The binder covers a compact patch on the target, a DUF1836 domain-containing protein from Ligilactobacillus. One edge of the patch is acidic. Beside it lies a greasy area of loop and helix, with a few polar helix residues at its border. The structures here are modelled, and the changes in binding reflect how a structure prediction model rates each variant's interface; neither is measured.

Target sequence: MENFDIKLWLSDLDDHHLPKWEEFPDFELYMEQLVSLGNSYLACFSETPLTSSMINSYVKKGLMSRPEKKRYRAEHIAELIVISLLKTTYPLETIRNCIERVIRDEESVQIAYDNFSDRFNQTLHALYSGNDSISIKMPATKLECVSISEELAVRAVIYRLVSQKIMSSKNE

The binder is a nanobody, a single antibody domain that reaches its target mainly through three loops, CDR1 to CDR3. Its residues are numbered sequentially along the chain shown.

Starting binder: EVQLVESGGGLVQAGGSLGLSCSASGLTFSILQTGWYRQAPGKQREFVARIQDDGRTKYADTVKGRFTISRDNAKNTVYLQMNSLKPEDTAVYYCSSFLDSGRWYWGQGTLVTVSS

In silico complex, binder last:
């Protein structure tokens, strides 16, 4: 594998971590701006460009909140990031159920998103630094079961991304 | 091509003040928001302050009351006045602008070192 350096690629990937909620633009966005922003945030994590048709489909299927007067806010940006990452690994029905549970079980979309972003970025950094490990303990509570499932989902997305990159990389 | 250039970084003693500027050029779209971010060695980049096109501002709790963001629209320049500097403020400071194209643009950064 002389032409592909996984350590260099992982380093670059780690540098392009997911944004936190406070890093989102504090503006109501039109669809074109949302598509452009979403693609810029997801460029390192997805090979499929985001389109307005995809966003409209997510709203129609109830995965993503409806815009108000064709305007999109921070909660829509957060939902779009989560949907786009999980879509690589999970069917949309599973993603919808997960998002509904997060909204129902968390105080705010902001808190839920920042927890997801932190978990994603920490897992990515641990993988790059060679410290990634997982020890599954029997959860004692429903909350612990949910926390472990979220950690495993984030890992599944990241491990699929890394393995797909290695398998699709050209030798030469 | 859109370019953001930071200037004003340097070495300053704790308790001192420093002013940063971020000049924008090559604009084909309007700037909706400009912010300052900083990254200390071995740490993740963190938000410092931002100013919107209508003049509204926001500050990170760690800098509130010490830092002031302002703008000169005629010069396409955003300023960060940093007062009462602490060694913890040592970092590379980046400016970033969100344009109405839906894109973020980033400067190359300017180093601020606060010695005790």
């Amino acid at each position: 594998m002389e032409n592909f350096d996984i350590k260099l690629w992982l380093s670059d990937l780690d540098d392009h971590h997911l944004p936190k909620w406070e890093e989102f633009p504090d503006f109501e966005l039109y669809m074109e701006q949302l598509v452009s922003l979403g693609n810029s945030y997801l460029a390192c994590f997805s090979e499929t460009p985001l389109t307005s048709s995809m966003i409209n489909s997510y709203v129609k299927k109830g995965l993503m909140s409806r815009p108000e007067k064709k305007r999109y806010r921070a909660e829509h940006i957060a939902e779009l990031i989560v949907i786009s990452l999980l879509k690589t690994t999970y069917p949309l029905e599973t993603i919808r159920n997960c998002i509904e549970r997060v909204i129902r079980d968390e105080e705010s979309v902001q808190i839920a998103y920042d927890n997801f972003s932190d978990r994603f970025n920490q897992t990515l950094h641990a993988l790059y630094s060679g410290n990634d490990s997982i020890s599954i303990k029997m959860p004692a509570t429903k909350l612990e079961c949910v926390s472990i499932s979220e950690e495993l989902a984030v890992r599944a997305v990241i491990y699929r991304l890394v393995s797909q990159k290695i398998m699709s990389s050209k030798n030469e | 091509e859109v370019q953001l250039v930071e200037s004003g970084g340097g070495l300053v003693q704790a308790g001192g003040s420093l002013g940063l500027s971020c000049s924008a050029s090559g604009l084909t779209f309007s700037i909706l928001q400009t912010g300052w971010y900083r990254q200390a060695p071995g740490k993740q980049r963190e938000f410092v302050a931002r100013i919107q096109d209508d003049g509204r501002t926001k500050y990170a709790d760690t800098v509130k009351g010490r830092f002031t963001i302002s703008r000169d629209n005629a010069k396409n320049t955003v300023y960060l006045q940093m007062n009462s500097l602490k060694p913890e403020d040592t970092a590379v400071y980046y400016c970033s602008s969100f344009l109405d194209s839906g894109r973020w643009y980033w400067g190359q950064g300017t180093l601020v070192t606060v010695s005790s």

Which residues meet at the start? The target's acidic edge is Glu22, Glu23 and Asp26; its greasy area is Pro25, Phe27, Leu29, Leu37 and Tyr41. On the binder, Arg45 and Phe47 in the framework meet Glu23 and Glu22. In CDR1, Leu32 rests against Phe27, and Gln33 hydrogen-bonds through its side chain to the backbone of Asp26. In CDR2, Arg50 forms a salt bridge with Asp26, Gln52 hydrogen-bonds to that residue's backbone, and Asp53 leans on Phe27. In CDR3, Phe98 sits among Pro25, Leu29 and Leu37, while Trp104 touches Pro25 and Tyr41. The backbones of Asp100, Ser101 and Gly102 hydrogen-bond to target residues Gln33, Ser36 and Leu37. This is the first working design.

Would one anticipate the K58L variant to bind the target less well than the working design?

Prediction: Yes, weaker binding is anticipated. Lys58, in CDR2, only grazes the target's Glu22, and Leu58 has no steady contact. Arg50 also stops resting against Asp26, though its salt bridge remains. The likely reason is the loss of a positive charge near an acidic edge. The working design keeps Lys58.

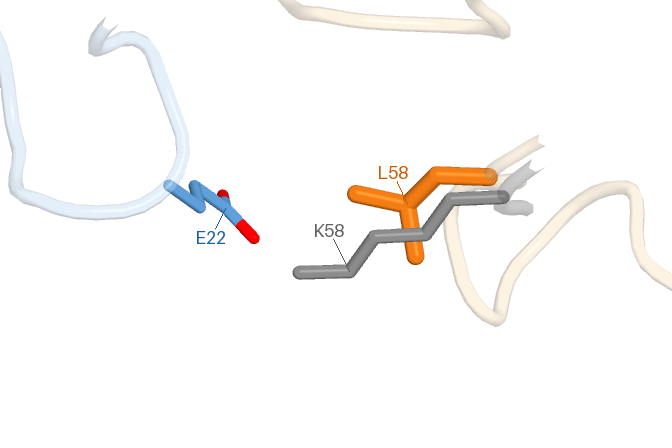
K58L in close-up, with the old side chain in gray, the new one in orange and the target's Glu22 in blue. Throughout, dashed lines are the polar contacts of just the one model drawn; the text counts only contacts that most of the models share.

If the binder carried R50T and Q52W together, would its binding to the target get stronger?

Prediction: No, it would weaken instead, and by a large margin. Arg50 and Gln52 both hold Asp26, one by a salt bridge and the other through a hydrogen bond to its backbone. With both replaced, the model settles on no dependable pose, so new contacts can't be read. Threonine has no charge to offer Asp26, which may contribute, but this round can't divide the blame. Neither substitution is kept.

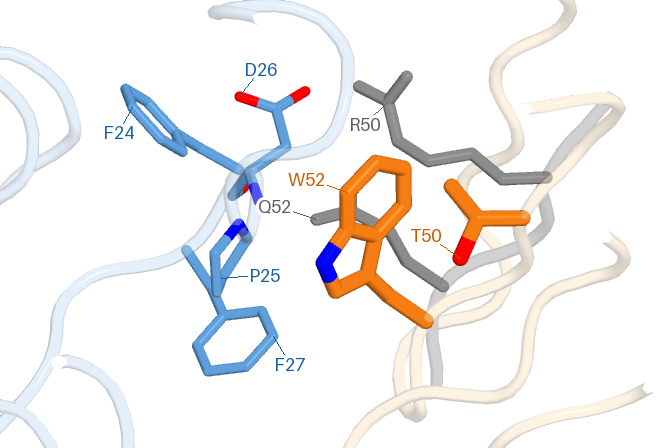
Q52W and R50T in close-up, with the target's Phe24, Pro25, Asp26 and Phe27.

Say whether L32T combined with G102S raises binding.

Prediction: It doesn't; it lowers it greatly. Leu32 in CDR1 rests against Phe27, and Gly102 in CDR3 hydrogen-bonds through its backbone to Ser36 and Leu37. The variant has no trustworthy modelled pose to compare. Threonine is smaller and more polar than leucine, so a poorer fit against Phe27 is a plausible part of the loss. The effect of serine can't be separated from it, and both substitutions are dropped.

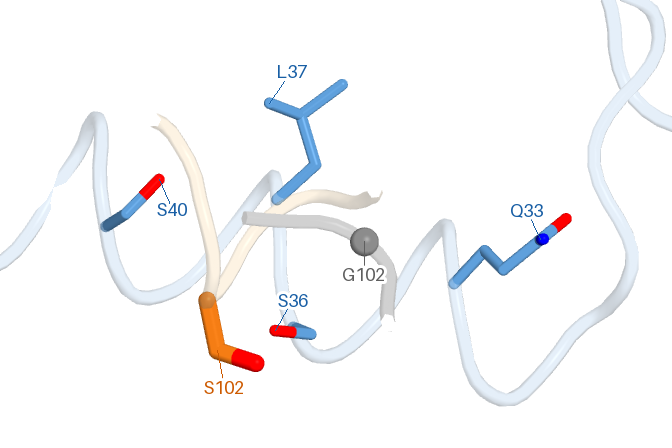
G102S in close-up, the variant laid onto the earlier design's pose, with the target's Gln33, Ser36, Leu37 and Ser40.

We are trying to decide which designs to keep, so may I ask whether the F98S variant should bind the target worse than the working design?

Prediction: Yes, far worse than the working design. Phe98, in CDR3, fills the space beside Pro25, Leu29 and Leu37. Once it is serine, the model no longer places the binder with confidence. A small polar side chain probably can't replace the greasy surface that a phenylalanine ring supplies. Phe98 stays.

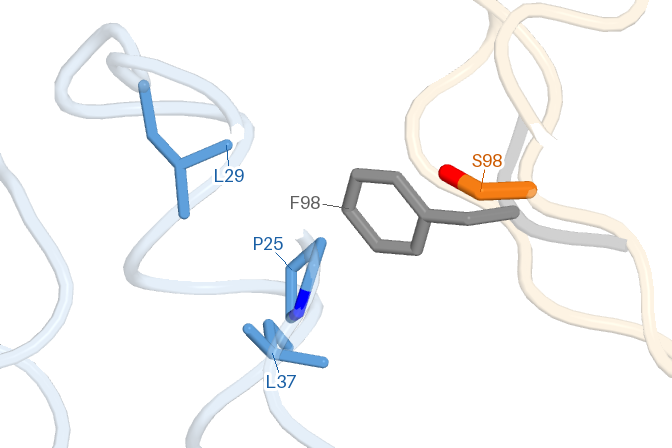
F98S in close-up, the variant laid onto the earlier design's pose, with the target's Pro25, Leu29 and Leu37.

Would the G102E variant outcompete the working design for the target?

Prediction: No, plausibly it would lose, and badly. Gly102 offers only backbone hydrogen bonds, to the target's Ser36 and Leu37. With glutamate there, no reliable arrangement emerges. Glutamate brings a negative charge close to the nonpolar Leu37, a likely source of trouble. The glycine is retained.

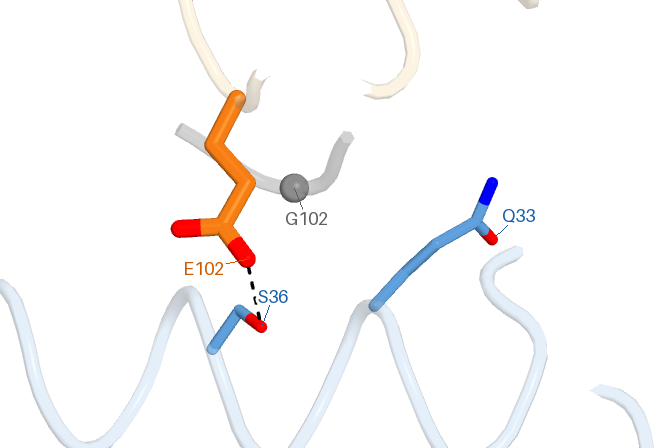
G102E in close-up, with the target's Gln33 and Ser36.

Would one anticipate the W104Q variant to bind the target less well than the working design?

Prediction: No; one would anticipate better binding. Trp104, in CDR3, touches Pro25 and Tyr41 and hydrogen-bonds to Tyr41. Gln104 gives up the packing but keeps the hydrogen bond. Elsewhere, the binder's Gln33 now also rests against Pro25, and its Tyr37 reaches Glu22 and Glu23. Meanwhile Gln52 and Asp53 lose Phe27, and Ser101 loses its backbone bond to Ser36. Glutamine's smaller size may allow this resettling, though the mixed contacts don't prove it. W104Q joins the working design.

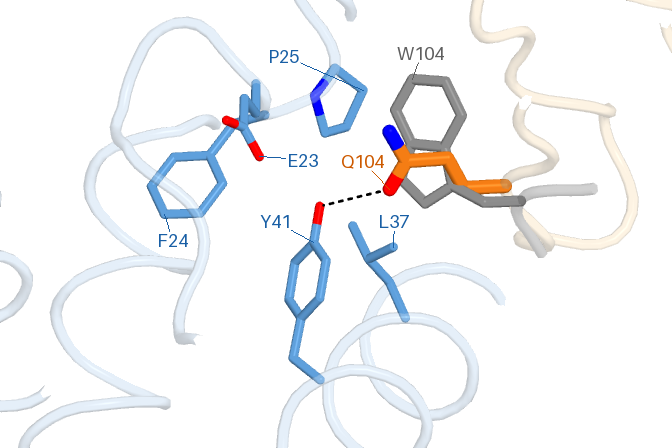
W104Q in close-up, with the target's Glu23, Phe24, Pro25, Leu37 and Tyr41.

If the binder carried Q33E, would its binding to the target get stronger?

Prediction: No, it would weaken instead. Gln33 rests against Pro25, Asp26 and Phe27, and its side chain hydrogen-bonds to the backbone of Asp26. Glu33 keeps only Phe27, and the whole binder takes up a different pose. A likely cause is repulsion between the new negative charge and the target's acidic edge. Gln33 remains.

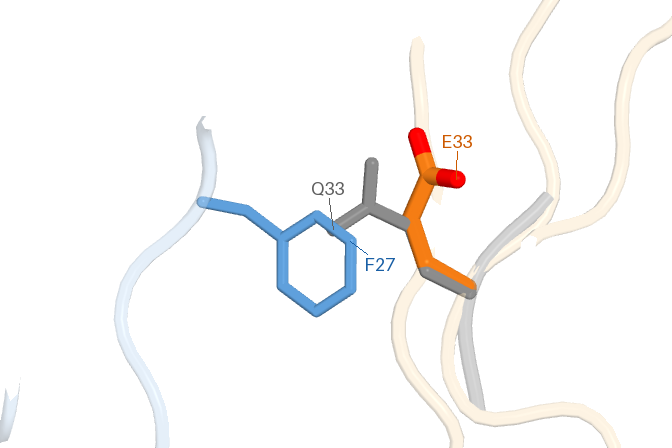
Q33E in close-up, the old binder laid onto the new pose, with the target's Phe27.

Say whether Q33M together with K58S raises binding.

Prediction: It doesn't; it lowers it. Met33 touches Pro25 but loses Asp26 and Phe27. Lys58, which now forms a salt bridge with Glu22, gives way to a serine that only brushes it. The pose shifts: Arg45 and Arg50 lose salt bridges to Glu23 and Glu22, while the binder's Gln39 and Gln44 find new hydrogen bonds on the target. Losing positive charge opposite Glu22 probably hurts, but the round doesn't isolate it. Neither substitution carries forward.

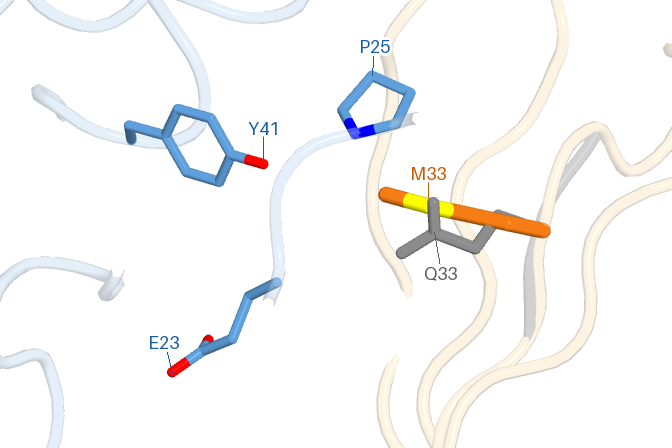
Q33M in close-up, the old binder laid onto the new pose, with the target's Glu23, Pro25 and Tyr41.

We are still deciding which designs to keep, so should the variant with Q33L and K58Q bind the target worse than the working design?

Prediction: Yes, much worse. The working design uses Gln33 to hold the backbone of Asp26 and Lys58 to pair with Glu22. The altered binder has no pose the model can stand behind. Leucine's side chain can't hydrogen-bond and glutamine carries no charge, so each could plausibly cost something; their shares are unknown. Both original residues stay.

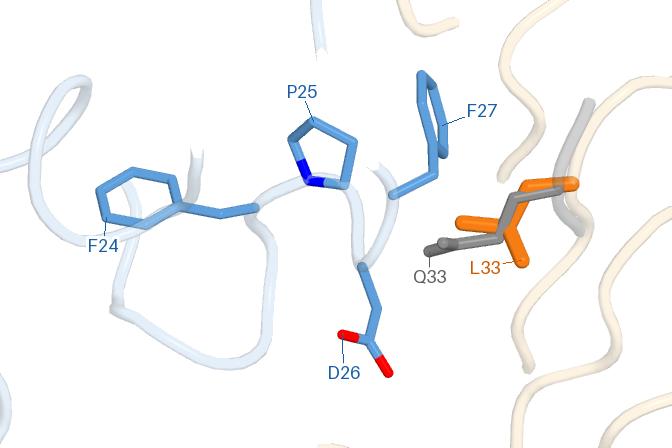
Q33L in close-up, the variant laid onto the earlier design's pose, with the target's Phe24, Pro25, Asp26 and Phe27.

Would the variant with D100Y and S101R outcompete the working design for the target?

Prediction: No, plausibly it would lose by a wide margin. Asp100 hydrogen-bonds through its backbone to the target's Gln33, and Ser101 lightly touches Ser36. In the variant, Tyr100 sits against Ser36 with a backbone bond to Ser40, Arg101 skims His16, Ser40 and Tyr41, and the pose is different. Two much larger side chains side by side may force the loop to move, though the pair can't be untangled. Neither is adopted.

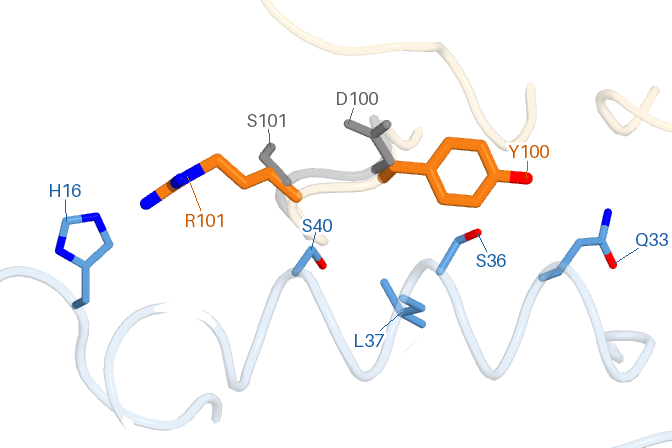
D100Y and S101R in close-up, the old binder laid onto the new pose, with the target's His16, Gln33, Ser36, Leu37 and Ser40.

Would one anticipate the F98E variant to bind the target less well than the working design?

Prediction: Yes, far weaker binding is anticipated. Phe98 now lies against Phe24, Pro25, Phe27 and Leu37, all greasy residues of the target. With glutamate in its place, the modelled complex loses its confident pose. A charged side chain is probably a poor match for such nonpolar surroundings. The phenylalanine is kept.

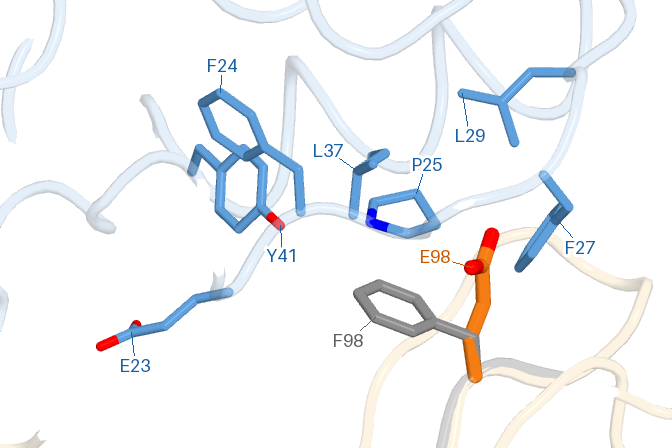
F98E in close-up, the variant laid onto the earlier design's pose, with the target's Glu23, Phe24, Pro25, Phe27, Leu29, Leu37 and Tyr41.

If the binder carried Q52F and Q104W, would its binding to the target get stronger?

Prediction: No, binding would stay about the same. Phe52 trades a hydrogen bond to the backbone of Asp26 for packing against Asp26 and Phe27. Trp104 restores contact with Pro25 and keeps the hydrogen bond to Tyr41. Lys58 swaps its salt bridge from Glu22 to Asp26, and Tyr37 loses its bond to the backbone of Glu22. Gains and losses seem to offset each other, so neither substitution can be judged alone. The working design keeps glutamine at both positions.

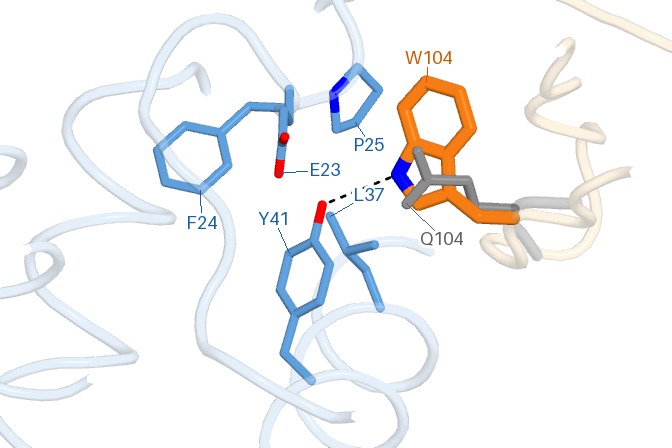
Q104W in close-up, with the target's Glu23, Phe24, Pro25, Leu37 and Tyr41.

Say whether S101T raises binding.

Prediction: It does. Ser101 lightly touches the target's Ser36, and Thr101 lightly touches Gln33 as well. Threonine is only a little larger than serine and stays polar. So small a change in contact doesn't really explain the expected gain. S101T is carried forward alongside W104Q.

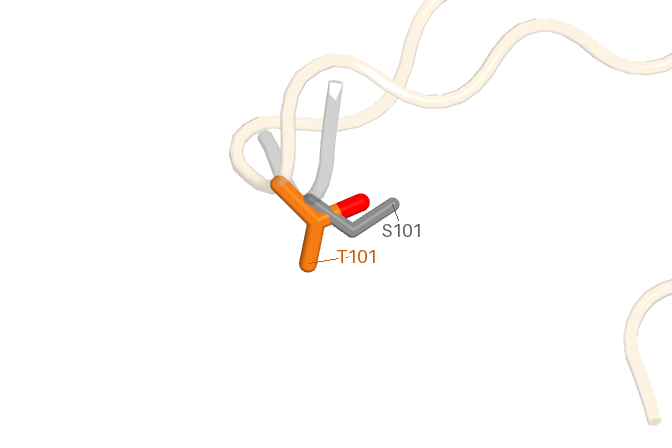
S101T in close-up, with no target residue close enough to be drawn.

We have another design to keep or drop, so may I ask whether the variant with K58Y and D100W should bind the target worse than the working design?

Prediction: Yes, far worse. Tyr58 gives up the salt bridge to Glu22 and just meets the target's Arg71. Trp100 packs against Gln33 and Ser36, but the pose shifts and the binder's Gln33 loses both Pro25 and its bond to the backbone of Asp26. New contacts from Leu32, Arg50 and Asp53 don't make up for this. The lost charge at position 58 and the bulk at 100 are both plausible causes. Both substitutions are set aside.

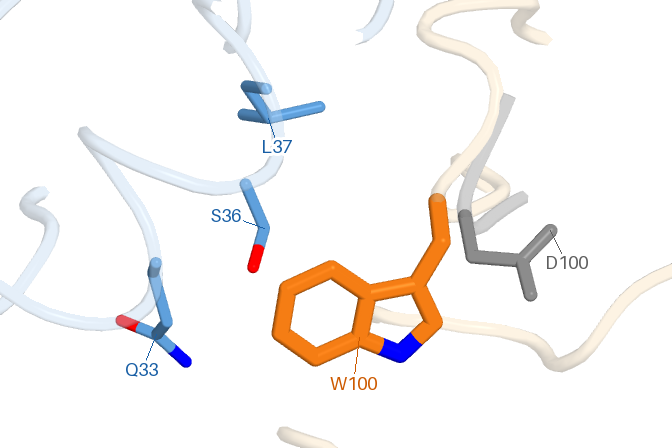
D100W in close-up, the old binder laid onto the new pose, with the target's Gln33, Ser36 and Leu37.

Would the Q33E variant, now built on the design with W104Q and S101T, outcompete the working design for the target?

Prediction: No, plausibly it would lose heavily. Gln33 here rests against Pro25 and Phe27 and holds the backbone of Asp26. Glu33 leaves no pose the model trusts, a larger predicted drop than the same substitution gives before S101T. Negative charge near Asp26 is again the likely problem. Gln33 stays in place.

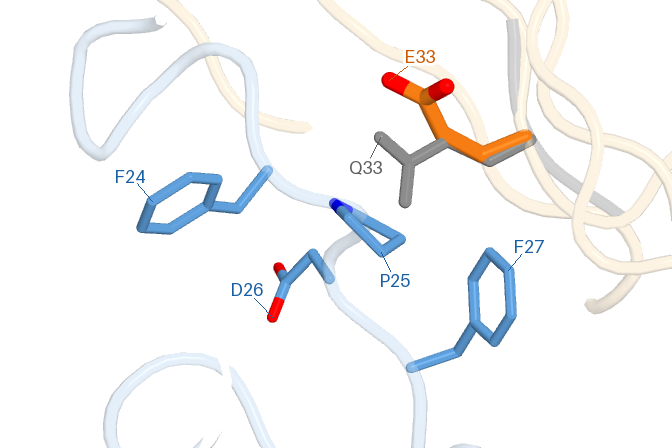
Q33E in close-up, the variant laid onto the earlier design's pose, with the target's Phe24, Pro25, Asp26 and Phe27.

Would one anticipate the variant with F29S and G102I to bind the target less well than the working design?

Prediction: No; one would anticipate better binding. Position 29, in CDR1, has no steady target contact before or after. Gly102 only skims Gln33, Ser36 and Leu37, whereas Ile102 packs against Phe27, Gln33 and Leu37. The binder's Gln33 and Arg50 gain hydrogen bonds to the backbones of Phe24 and Glu22, while Asp100 and Gln104 lose theirs to Gln33 and Tyr41. Isoleucine's greasy side chain suits Phe27 and Leu37, a likely source of the gain, but F29S is untested alone. Both substitutions are carried forward.

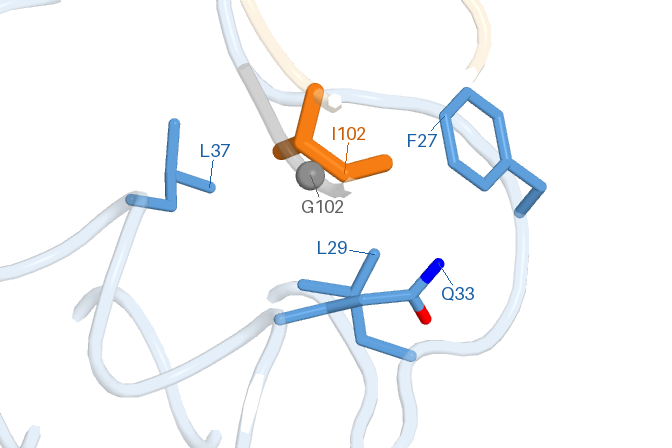
G102I in close-up, with the target's Phe27, Leu29, Gln33 and Leu37.

Which design stands as the overall best? It is the one carrying F29S, S101T, G102I and W104Q, with predicted binding far better than the start.

Final binder: EVQLVESGGGLVQAGGSLGLSCSASGLTSSILQTGWYRQAPGKQREFVARIQDDGRTKYADTVKGRFTISRDNAKNTVYLQMNSLKPEDTAVYYCSSFLDTIRQYWGQGTLVTVSS

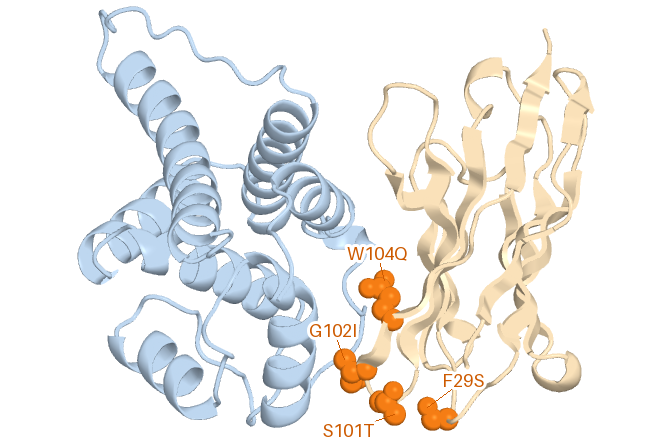
The whole final complex, with the target in pale blue, the binder in pale orange and the side chains that differ from the start as orange spheres.

What does this target want from a binder?

The predictions favor a large aromatic side chain at position 98, among Phe24, Pro25, Phe27 and Leu37; serine and glutamate each fail there alone. They favor a neutral, hydrogen-bonding glutamine at 33. Glutamate fails there twice, while methionine and leucine fail only alongside changes at 58.

The acidic edge calls for positive charge. Lys58 is the best-tested case: leucine alone weakens binding, and serine, glutamine and tyrosine do so in pairs. Arg45, Arg50 and Arg56 also form salt bridges in the final model, but only Arg50 is ever changed, and only with Gln52.

At 102, a greasy side chain looks promising and a negative charge looks harmful, though isoleucine arrives with F29S. At 101, small threonine is favored; arginine appears only in a failing pair. Large aromatics at 100 are best avoided, with the caution that both come with other changes. Glutamine at 104 helps alone, yet tryptophan holds level when paired with Q52F, so that preference is less firm.